Designing an antibody against an addiction module antidote protein

The site on this addiction module antidote protein from Gammaproteobacteria poses a mixed chemical problem. Its helices offer nonpolar side chains beside acidic ones, while its loops present more carboxylates and stretches of backbone. A binder must cover the greasy surface without burying polar groups that lack partners.

Target sequence: MALKLEPFNPVEMLETDDEIAHFLAEAYLDDDPAVFVLALGDVVKKKGVAQLARQTGLSRESLYKTFNGRVQPRWDTVHRLLKSLGVKLTVAA

Starting antibody Fv, heavy and light variable domains: VH: QVQLVESGGGVVQPGRSLRLSCAASGFTFGWYNMHWVRQAPGKGLEWVAVITHDESKKSYIESVKGRFTISRDNSKNTLYLQMNSLRVEDTAVYYCALMGSGVFRGRNNWGQGTLVTVSS VL: DVVMTQSPLSLAVTLGQPASISCRSTQSLVNSNGDIQLNWFQQRPGQSPRRLIYKVSNRNSGVPDRFSGSESGTDFTLKISRVEAEDVGLYYCMQSYETPYTFGQGTKVEIK

Co-folded model of the target and the binder:
Amino acid sequence: MALKLEPFNPVEMLETDDEIAHFLAEAYLDDDPAVFVLALGDVVKKKGVAQLARQTGLSRESLYKTFNGRVQPRWDTVHRLLKSLGVKLTVAA
Amino acid sequence: QVQLVESGGGVVQPGRSLRLSCAASGFTFGWYNMHWVRQAPGKGLEWVAVITHDESKKSYIESVKGRFTISRDNSKNTLYLQMNSLRVEDTAVYYCALMGSGVFRGRNNWGQGTLVTVSS
Amino acid sequence: DVVMTQSPLSLAVTLGQPASISCRSTQSLVNSNGDIQLNWFQQRPGQSPRRLIYKVSNRNSGVPDRFSGSESGTDFTLKISRVEAEDVGLYYCMQSYETPYTFGQGTKVEIK
């Protein structure tokens, strides 16, 4: 039987902050920076755009535009979102 | 760093069985559908089978249906191919392959392959 | 099954010159999202295959920009703008629209 394999998006299974951080970390390791942006957008959608807009002070319109895949977000937008998600960035020596 | 390492190949007579394993590391194995692709000596690539990330769906090329079984153990990060009733035409290098999708659609990794030789 | 037909099967190219490989499918490869599920792979001598291009024209990470892909309907083309010595090997198109996934016959590229 021919199968048309639909994309699986692991974001649907993420339940803890550690799992979210792991998902974002794997996406960050991709050489294409758009991969991380799309992954962050998926996490934002899962957590709730309205909630994150309130927590970050960003407009809902700004969040939707940022993660529709058509532009790269500003770093300050990314930084605010990561802090609100409880994601801590470190630099490996 | 993504690594896929196949094992279990060897020389066997027609009608016998082999089980191939593929050890995965450096990525979250349970997020990906996994594939077996083979290449007969001096020939082109032939896709053999797929198993979905959650084991819910499997598909095979017609020539191996009923003889080969793809399986996985996500707790051990391992992909398997049970090959029964082997034929001379199954002689090939067998590759374990990761073909990404969704956010990770740009990810594509192959092991070095394991040789299966079926001869009288 | 979807049949993929490559041409030429063998190609000898002078260093620095362009090369072009064609692939034709027996049916449309456009999925429900509008994406065309056509891939190009390279296999250097003695190595495992690696994907160069997915969705017709998207280069994988680390693939030089001298590699490009295009389509017209069910006809697909891989181009190398300036062949280098490291480009010697086998090239395959593959459809990933539906199982069984199928490869073209392969094209051997060598330097003359």

All structures and outcomes here are computed, with each effect taken from a modelled interface score and none confirmed by experiment. Numbering runs sequentially along each chain rather than by an antibody scheme. Binder residues are marked heavy or light, and all others are the target's. Each design is compared with the current lead, initially the starting antibody.

What happens when heavy Gly102Met, in CDR-H3, is paired with light Tyr101Arg, in CDR-L3? The glycine only grazes target Pro7, and the tyrosine grazes Leu5. Predicted affinity decreases. The methionine lies against Pro7, Phe8 and Asn9 and forms a backbone hydrogen bond with Phe8, while the arginine stays marginal. Methionine's bulk or a charge near Leu5 could be the cost, but the two cannot be separated.

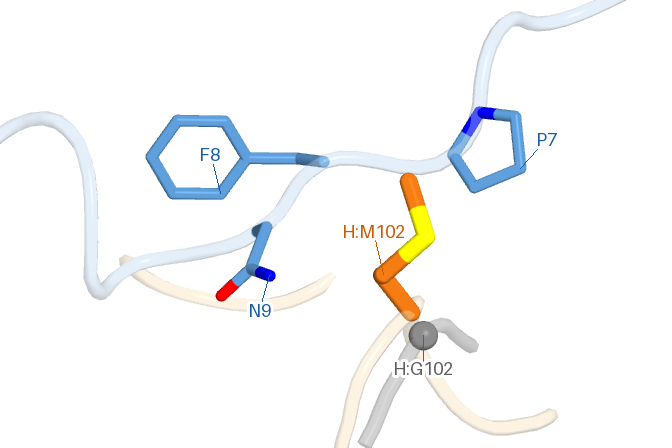
Heavy Gly102Met beside target Pro7, Phe8 and Asn9, with the old side chain gray, the new one orange and target residues blue. Each close-up shows one of several predicted models, with close polar atoms joined by dashes; the text goes by what most predictions agree on, which may be fewer bonds.

How do heavy Asn33His, in CDR-H1, and heavy Lys57Gln, in CDR-H2, fare together? The asparagine brushes target Leu5, and the lysine rests on Leu3. Predicted affinity is about unchanged, so neither edit is kept. The histidine meets Leu5 and hydrogen-bonds to the Glu6 backbone, and the glutamine still covers Leu3. The added bond brings no net gain in this pairing.

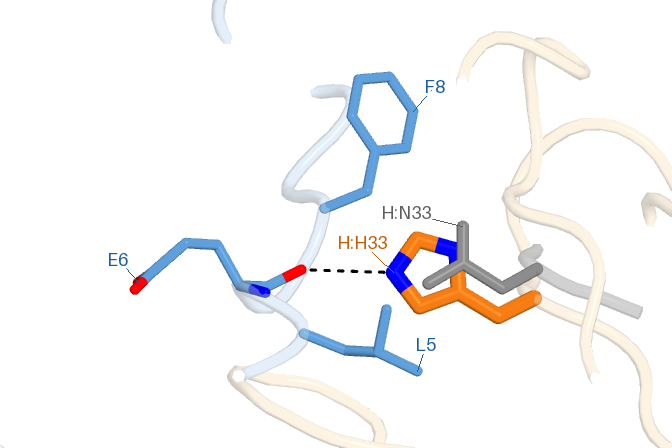
Heavy Asn33His with target Leu5, Glu6 and Phe8.

What of heavy Thr28Arg with heavy Phe104Tyr? The CDR-H1 threonine hydrogen-bonds to target His22 and Glu26, and the CDR-H3 phenylalanine sits against Phe23, Glu26 and Ala27. This design is inferior by the score. The tyrosine adds Pro10 and a bond to the Phe23 backbone. The arginine keeps His22 but loses Glu26, as does heavy Trp31. A weaker hold on Glu26 is a plausible cause, though either edit could be responsible.

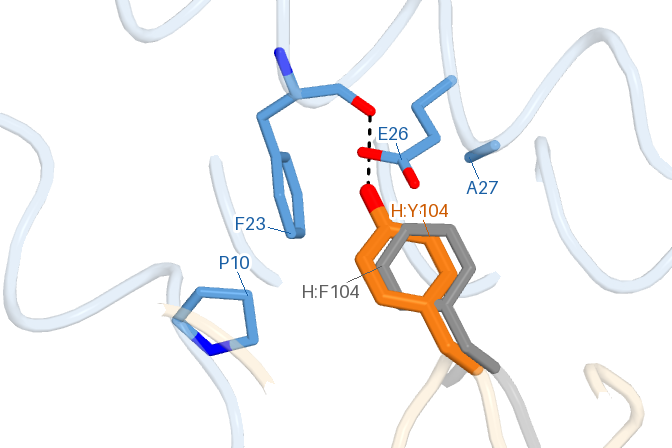
Heavy Phe104Tyr with target Pro10, Phe23, Glu26 and Ala27.

What does heavy Phe104Met do alone, replacing the ring that covers target Phe23, Glu26 and Ala27? The edit is expected to reduce affinity. Methionine retains Phe23 and Ala27 and reaches Phe8, but leaves Glu26. A flexible chain probably fits this helix face less well than a flat ring.

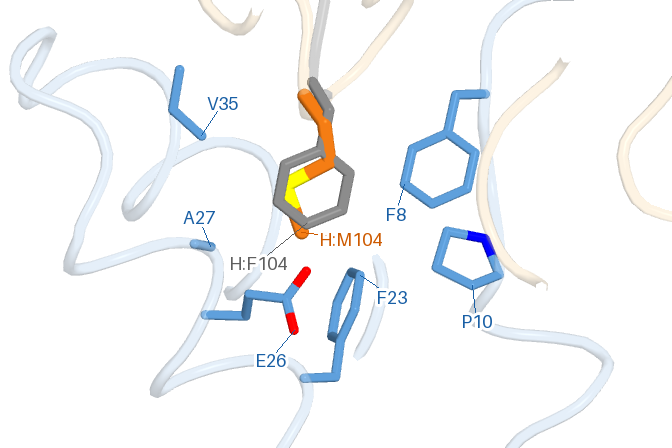
Heavy Phe104Met among target Phe8, Phe23, Glu26 and Ala27.

And heavy Phe104Thr, which puts a small polar group on that same patch? Predicted affinity decreases here too. Threonine only skims target Glu26, Ala27, Asp30 and Val35, and although heavy Arg105 reaches Leu38, heavy Arg107 loses its salt bridge to Glu26. The ring may both fill space and position its loop.

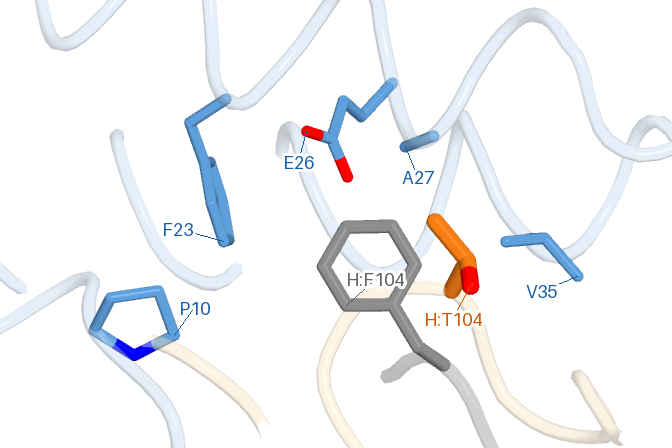
Heavy Phe104Thr with target Phe23, Glu26, Ala27 and Val35.

How does heavy Gly102Ser perform with light Tyr101Glu? The original residues make only glancing contact with target Pro7 and Leu5, respectively. The score is essentially level, and the current lead stays. Serine touches Pro7 and Asn9 and bonds backbone to backbone with Phe8, while the glutamate finds no stable partner. Methionine makes that same bond, so it evidently does not guarantee a gain.

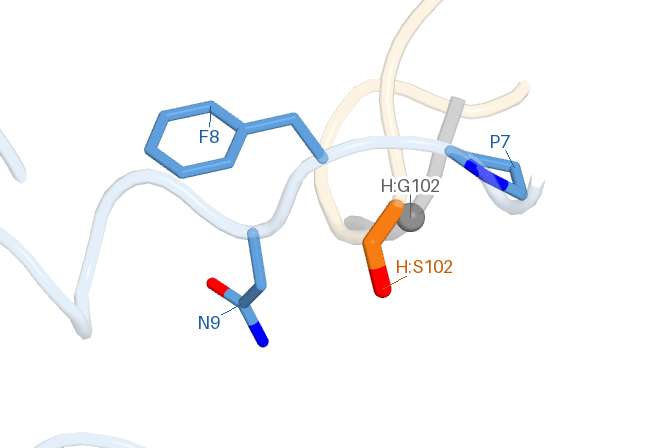
Heavy Gly102Ser beside target Pro7, Phe8 and Asn9.

What follows from light Tyr97Phe, in CDR-L3? The tyrosine lies along target Lys4 and hydrogen-bonds to it. Predicted affinity holds steady, and the edit is set aside. Phenylalanine keeps the packing without the bond, suggesting that the hydroxyl is dispensable.

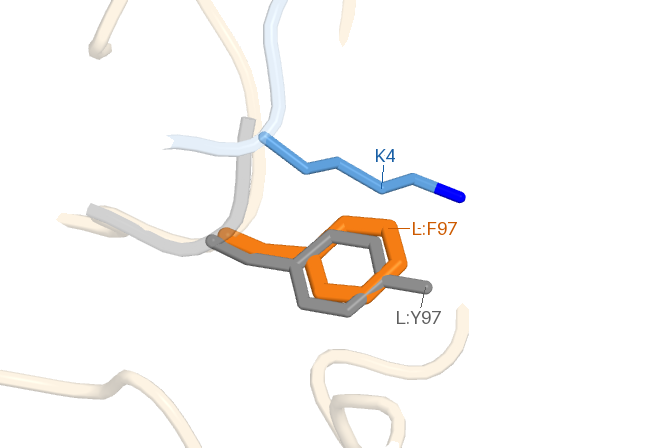
Light Tyr97Phe beside target Lys4.

What about light Ser61Arg, in CDR-L2, with light Thr99Leu, in CDR-L3? The serine hydrogen-bonds to target Asp31, and the threonine bonds to the Leu3 backbone through both side chain and main chain. The design scores about the same and is not adopted. Arginine touches Asp31 without a salt bridge. Leucine preserves the main-chain bond and covers Leu3 and Leu5, so added packing may offset the lost polar bonds.

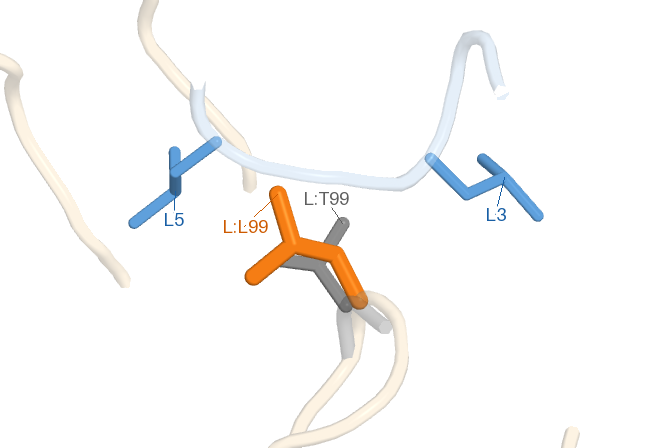
Light Thr99Leu with target Leu3 and Leu5, the old binder laid onto the new pose.

How does CDR-H1 respond to heavy Trp31Phe with heavy Tyr32Ile? The tryptophan spans target Pro10, His22, Phe23 and Glu26, while the tyrosine brushes Glu26. The pair is expected to reduce affinity. Phenylalanine keeps Phe23 and Glu26 and finds Leu14 but gives up Pro10 and His22, and isoleucine has no lasting contact. The smaller ring is a likely cause, though it is not tested alone.

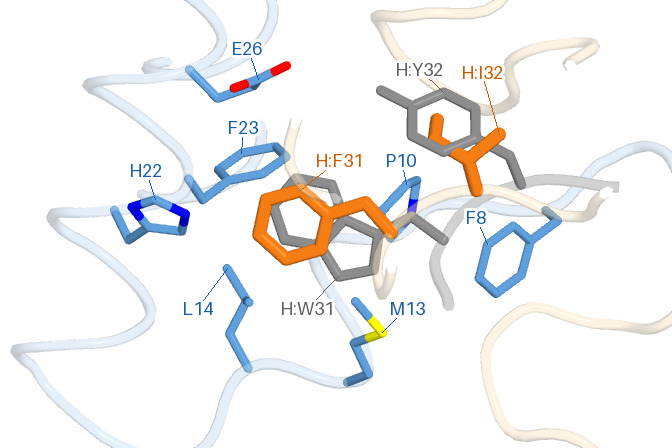
Heavy Trp31Phe and Tyr32Ile with target Pro10, Leu14, His22, Phe23 and Glu26.

What comes of heavy Lys57Val with heavy Val103Leu? The lysine contacts target Leu3, and the CDR-H3 valine contacts Ala39. Predicted affinity increases, and this design becomes the current lead. Heavy Val57 hardly reaches Leu3 or Leu5, but heavy Leu103 settles among Phe23, Val35, Leu38 and Ala39, and heavy Arg105 gains a salt bridge to Asp32. Fuller occupation of that nonpolar patch is the likeliest explanation, although the edits come together.

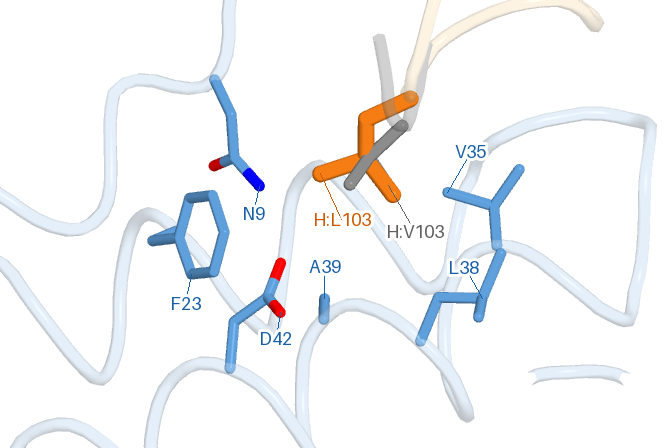
Heavy Val103Leu with target Phe23, Val35, Leu38 and Ala39.

What is the effect of heavy Trp31Val? In the current lead, the tryptophan touches target Phe8 as well as Pro10, His22, Phe23 and Glu26. The design is far inferior by the score. No reliable bound structure emerges, so its contacts cannot be read. Valine is presumably much too small to replace the indole.

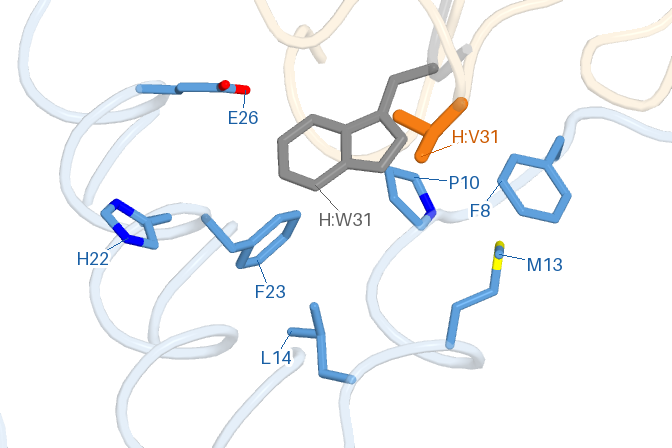
Heavy Trp31Val with target Phe8, Pro10, His22, Phe23 and Glu26.

And if heavy Trp31His accompanies light Tyr101Phe? The first edit replaces that same indole, and the second a tyrosine at the edge of target Leu5. Predicted affinity decreases sharply. The phenylalanine rests against Leu5, but histidine retains only Pro10, and the salt bridge from heavy Arg105 to Asp32 disappears. Given the valine result, losing the indole is probably the main cost.

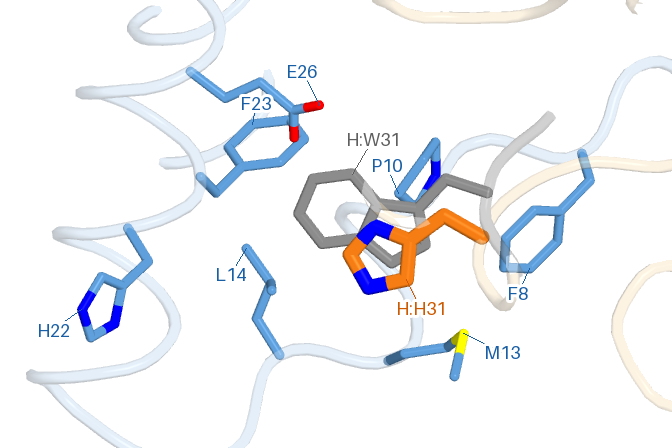
Heavy Trp31His with target Phe8, Pro10, His22, Phe23 and Glu26.

How does heavy Asn33His behave by itself on the current lead, where the asparagine still just brushes target Leu5? It is expected to enhance affinity and is carried forward. The ring lies against Leu5 and hydrogen-bonds to the Glu6 backbone, which seems to suit a loop offering both nonpolar surface and exposed main chain. Heavy Arg107 also bonds to the Glu26 backbone, and light Tyr54 replaces heavy Arg105 as the partner of Asp32. The earlier neutral result may reflect the accompanying edit or the different background.

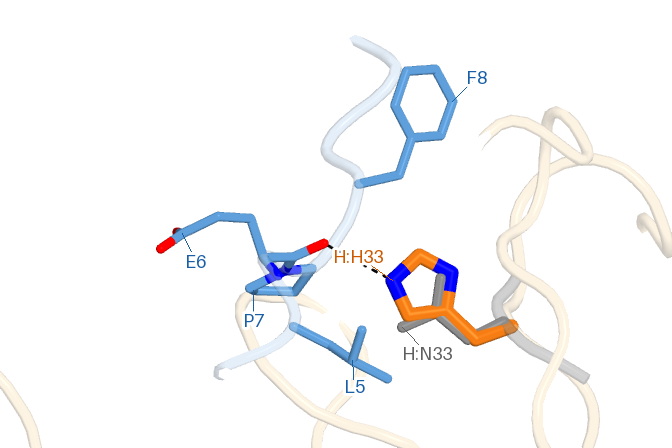
Heavy Asn33His with target Leu5, Glu6, Pro7 and Phe8.

What does heavy Gly106Pro do to CDR-H3, where the glycine backbone hydrogen-bonds to target Asp30? The design is inferior by the score. Proline makes no steady contact, and despite a new salt bridge from heavy Arg105 to Asp30, heavy Leu103 leaves Val35, Leu38 and Ala39. Proline lacks an amide hydrogen and restricts the backbone, so it probably reshapes the loop.

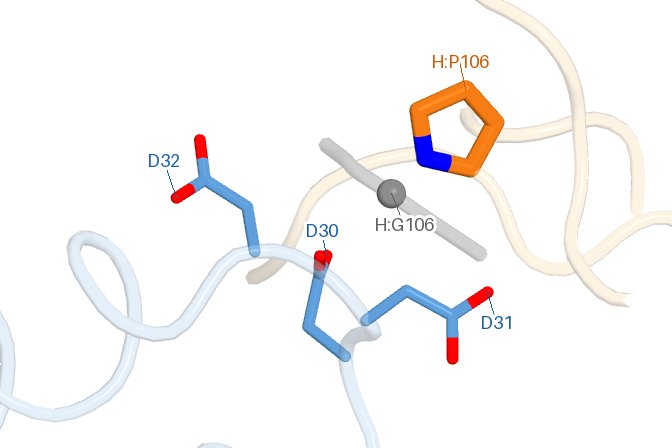
Heavy Gly106Pro near target Asp30, Asp31 and Asp32.

Where do heavy Tyr32Phe and heavy Ser101Leu take the design? The tyrosine now hydrogen-bonds to target Glu26, and the CDR-H3 serine grazes Pro7. Predicted affinity increases, making this the current lead. The phenylalanine has no stable target contact, and the leucine remains peripheral. Elsewhere, heavy Thr28 closes on Glu26 and heavy Phe104 and Arg105 reach Val35, while the bonds from heavy Arg107 to the Glu26 backbone and light Tyr54 to Asp32 go. The edited residues' contacts do not explain the gain, which may be indirect.

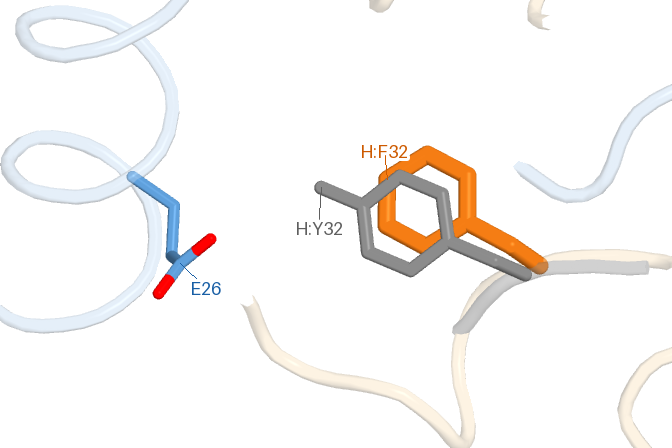
Heavy Tyr32Phe near target Glu26.

What does heavy Val57Gln change, given that the valine only skims target Leu3 and Leu5? Predicted affinity scarcely moves, and valine stays. Glutamine restores contact with Leu3 amid small shifts elsewhere, suggesting a tolerant position.

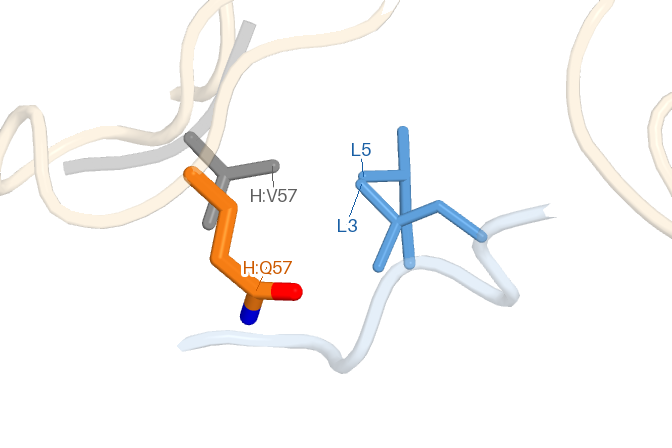
Heavy Val57Gln with target Leu3 and Leu5.

How do light Asn33Tyr, in CDR-L1, and light Tyr97Gln fare? The asparagine brushes target Glu6, and the original tyrosine lies along Lys4. These edits are expected to reduce affinity. The new tyrosine gets no firmer hold on Glu6, glutamine only grazes Leu3 and Lys4, and heavy Arg105 loses Val35. Since phenylalanine is tolerated at light 97, the missing ring is a reasonable but unproven cause.

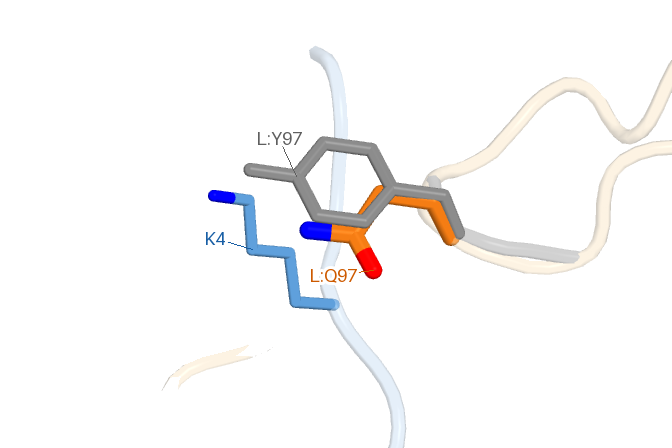
Light Tyr97Gln beside target Lys4.

The best design overall carries heavy Tyr32Phe, Asn33His, Lys57Val, Ser101Leu and Val103Leu, with the light chain unchanged. It is far superior to the start by the score, and its interface is predicted with confidence.

Final sequence: VH: QVQLVESGGGVVQPGRSLRLSCAASGFTFGWFHMHWVRQAPGKGLEWVAVITHDESVKSYIESVKGRFTISRDNSKNTLYLQMNSLRVEDTAVYYCALMGLGLFRGRNNWGQGTLVTVSS VL: DVVMTQSPLSLAVTLGQPASISCRSTQSLVNSNGDIQLNWFQQRPGQSPRRLIYKVSNRNSGVPDRFSGSESGTDFTLKISRVEAEDVGLYYCMQSYETPYTFGQGTKVEIK

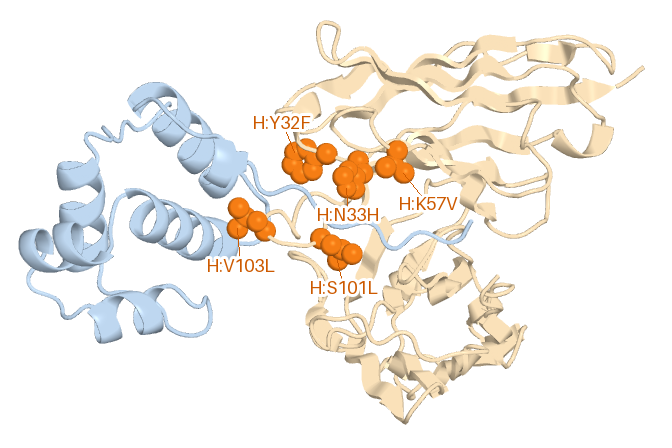
The whole final complex, with the target pale blue, the binder pale orange and side chains that differ from the start as orange spheres.

For this target, the predictions favor large aromatic and aliphatic side chains over the helices: tryptophan at heavy 31 across Pro10, His22 and Phe23, phenylalanine at heavy 104 against Phe23 and Ala27, and probably leucine at heavy 103 reaching Val35, Leu38 and Ala39. Polar partners border this core, with heavy Thr28 and Arg107 holding Glu26 and the backbone of heavy Gly106 meeting Asp30.

Along the target's N-terminal loop, the predictions favor histidine at heavy 33 for the Glu6 backbone and probably an aromatic ring at light 97 beside Lys4, with light 99 pairing main chain to main chain with Leu3. Heavy 57 appears permissive. They argue against shrinking heavy 31 or 104, placing proline at heavy 106, and assuming that an extra hydrogen bond or contact will raise predicted affinity.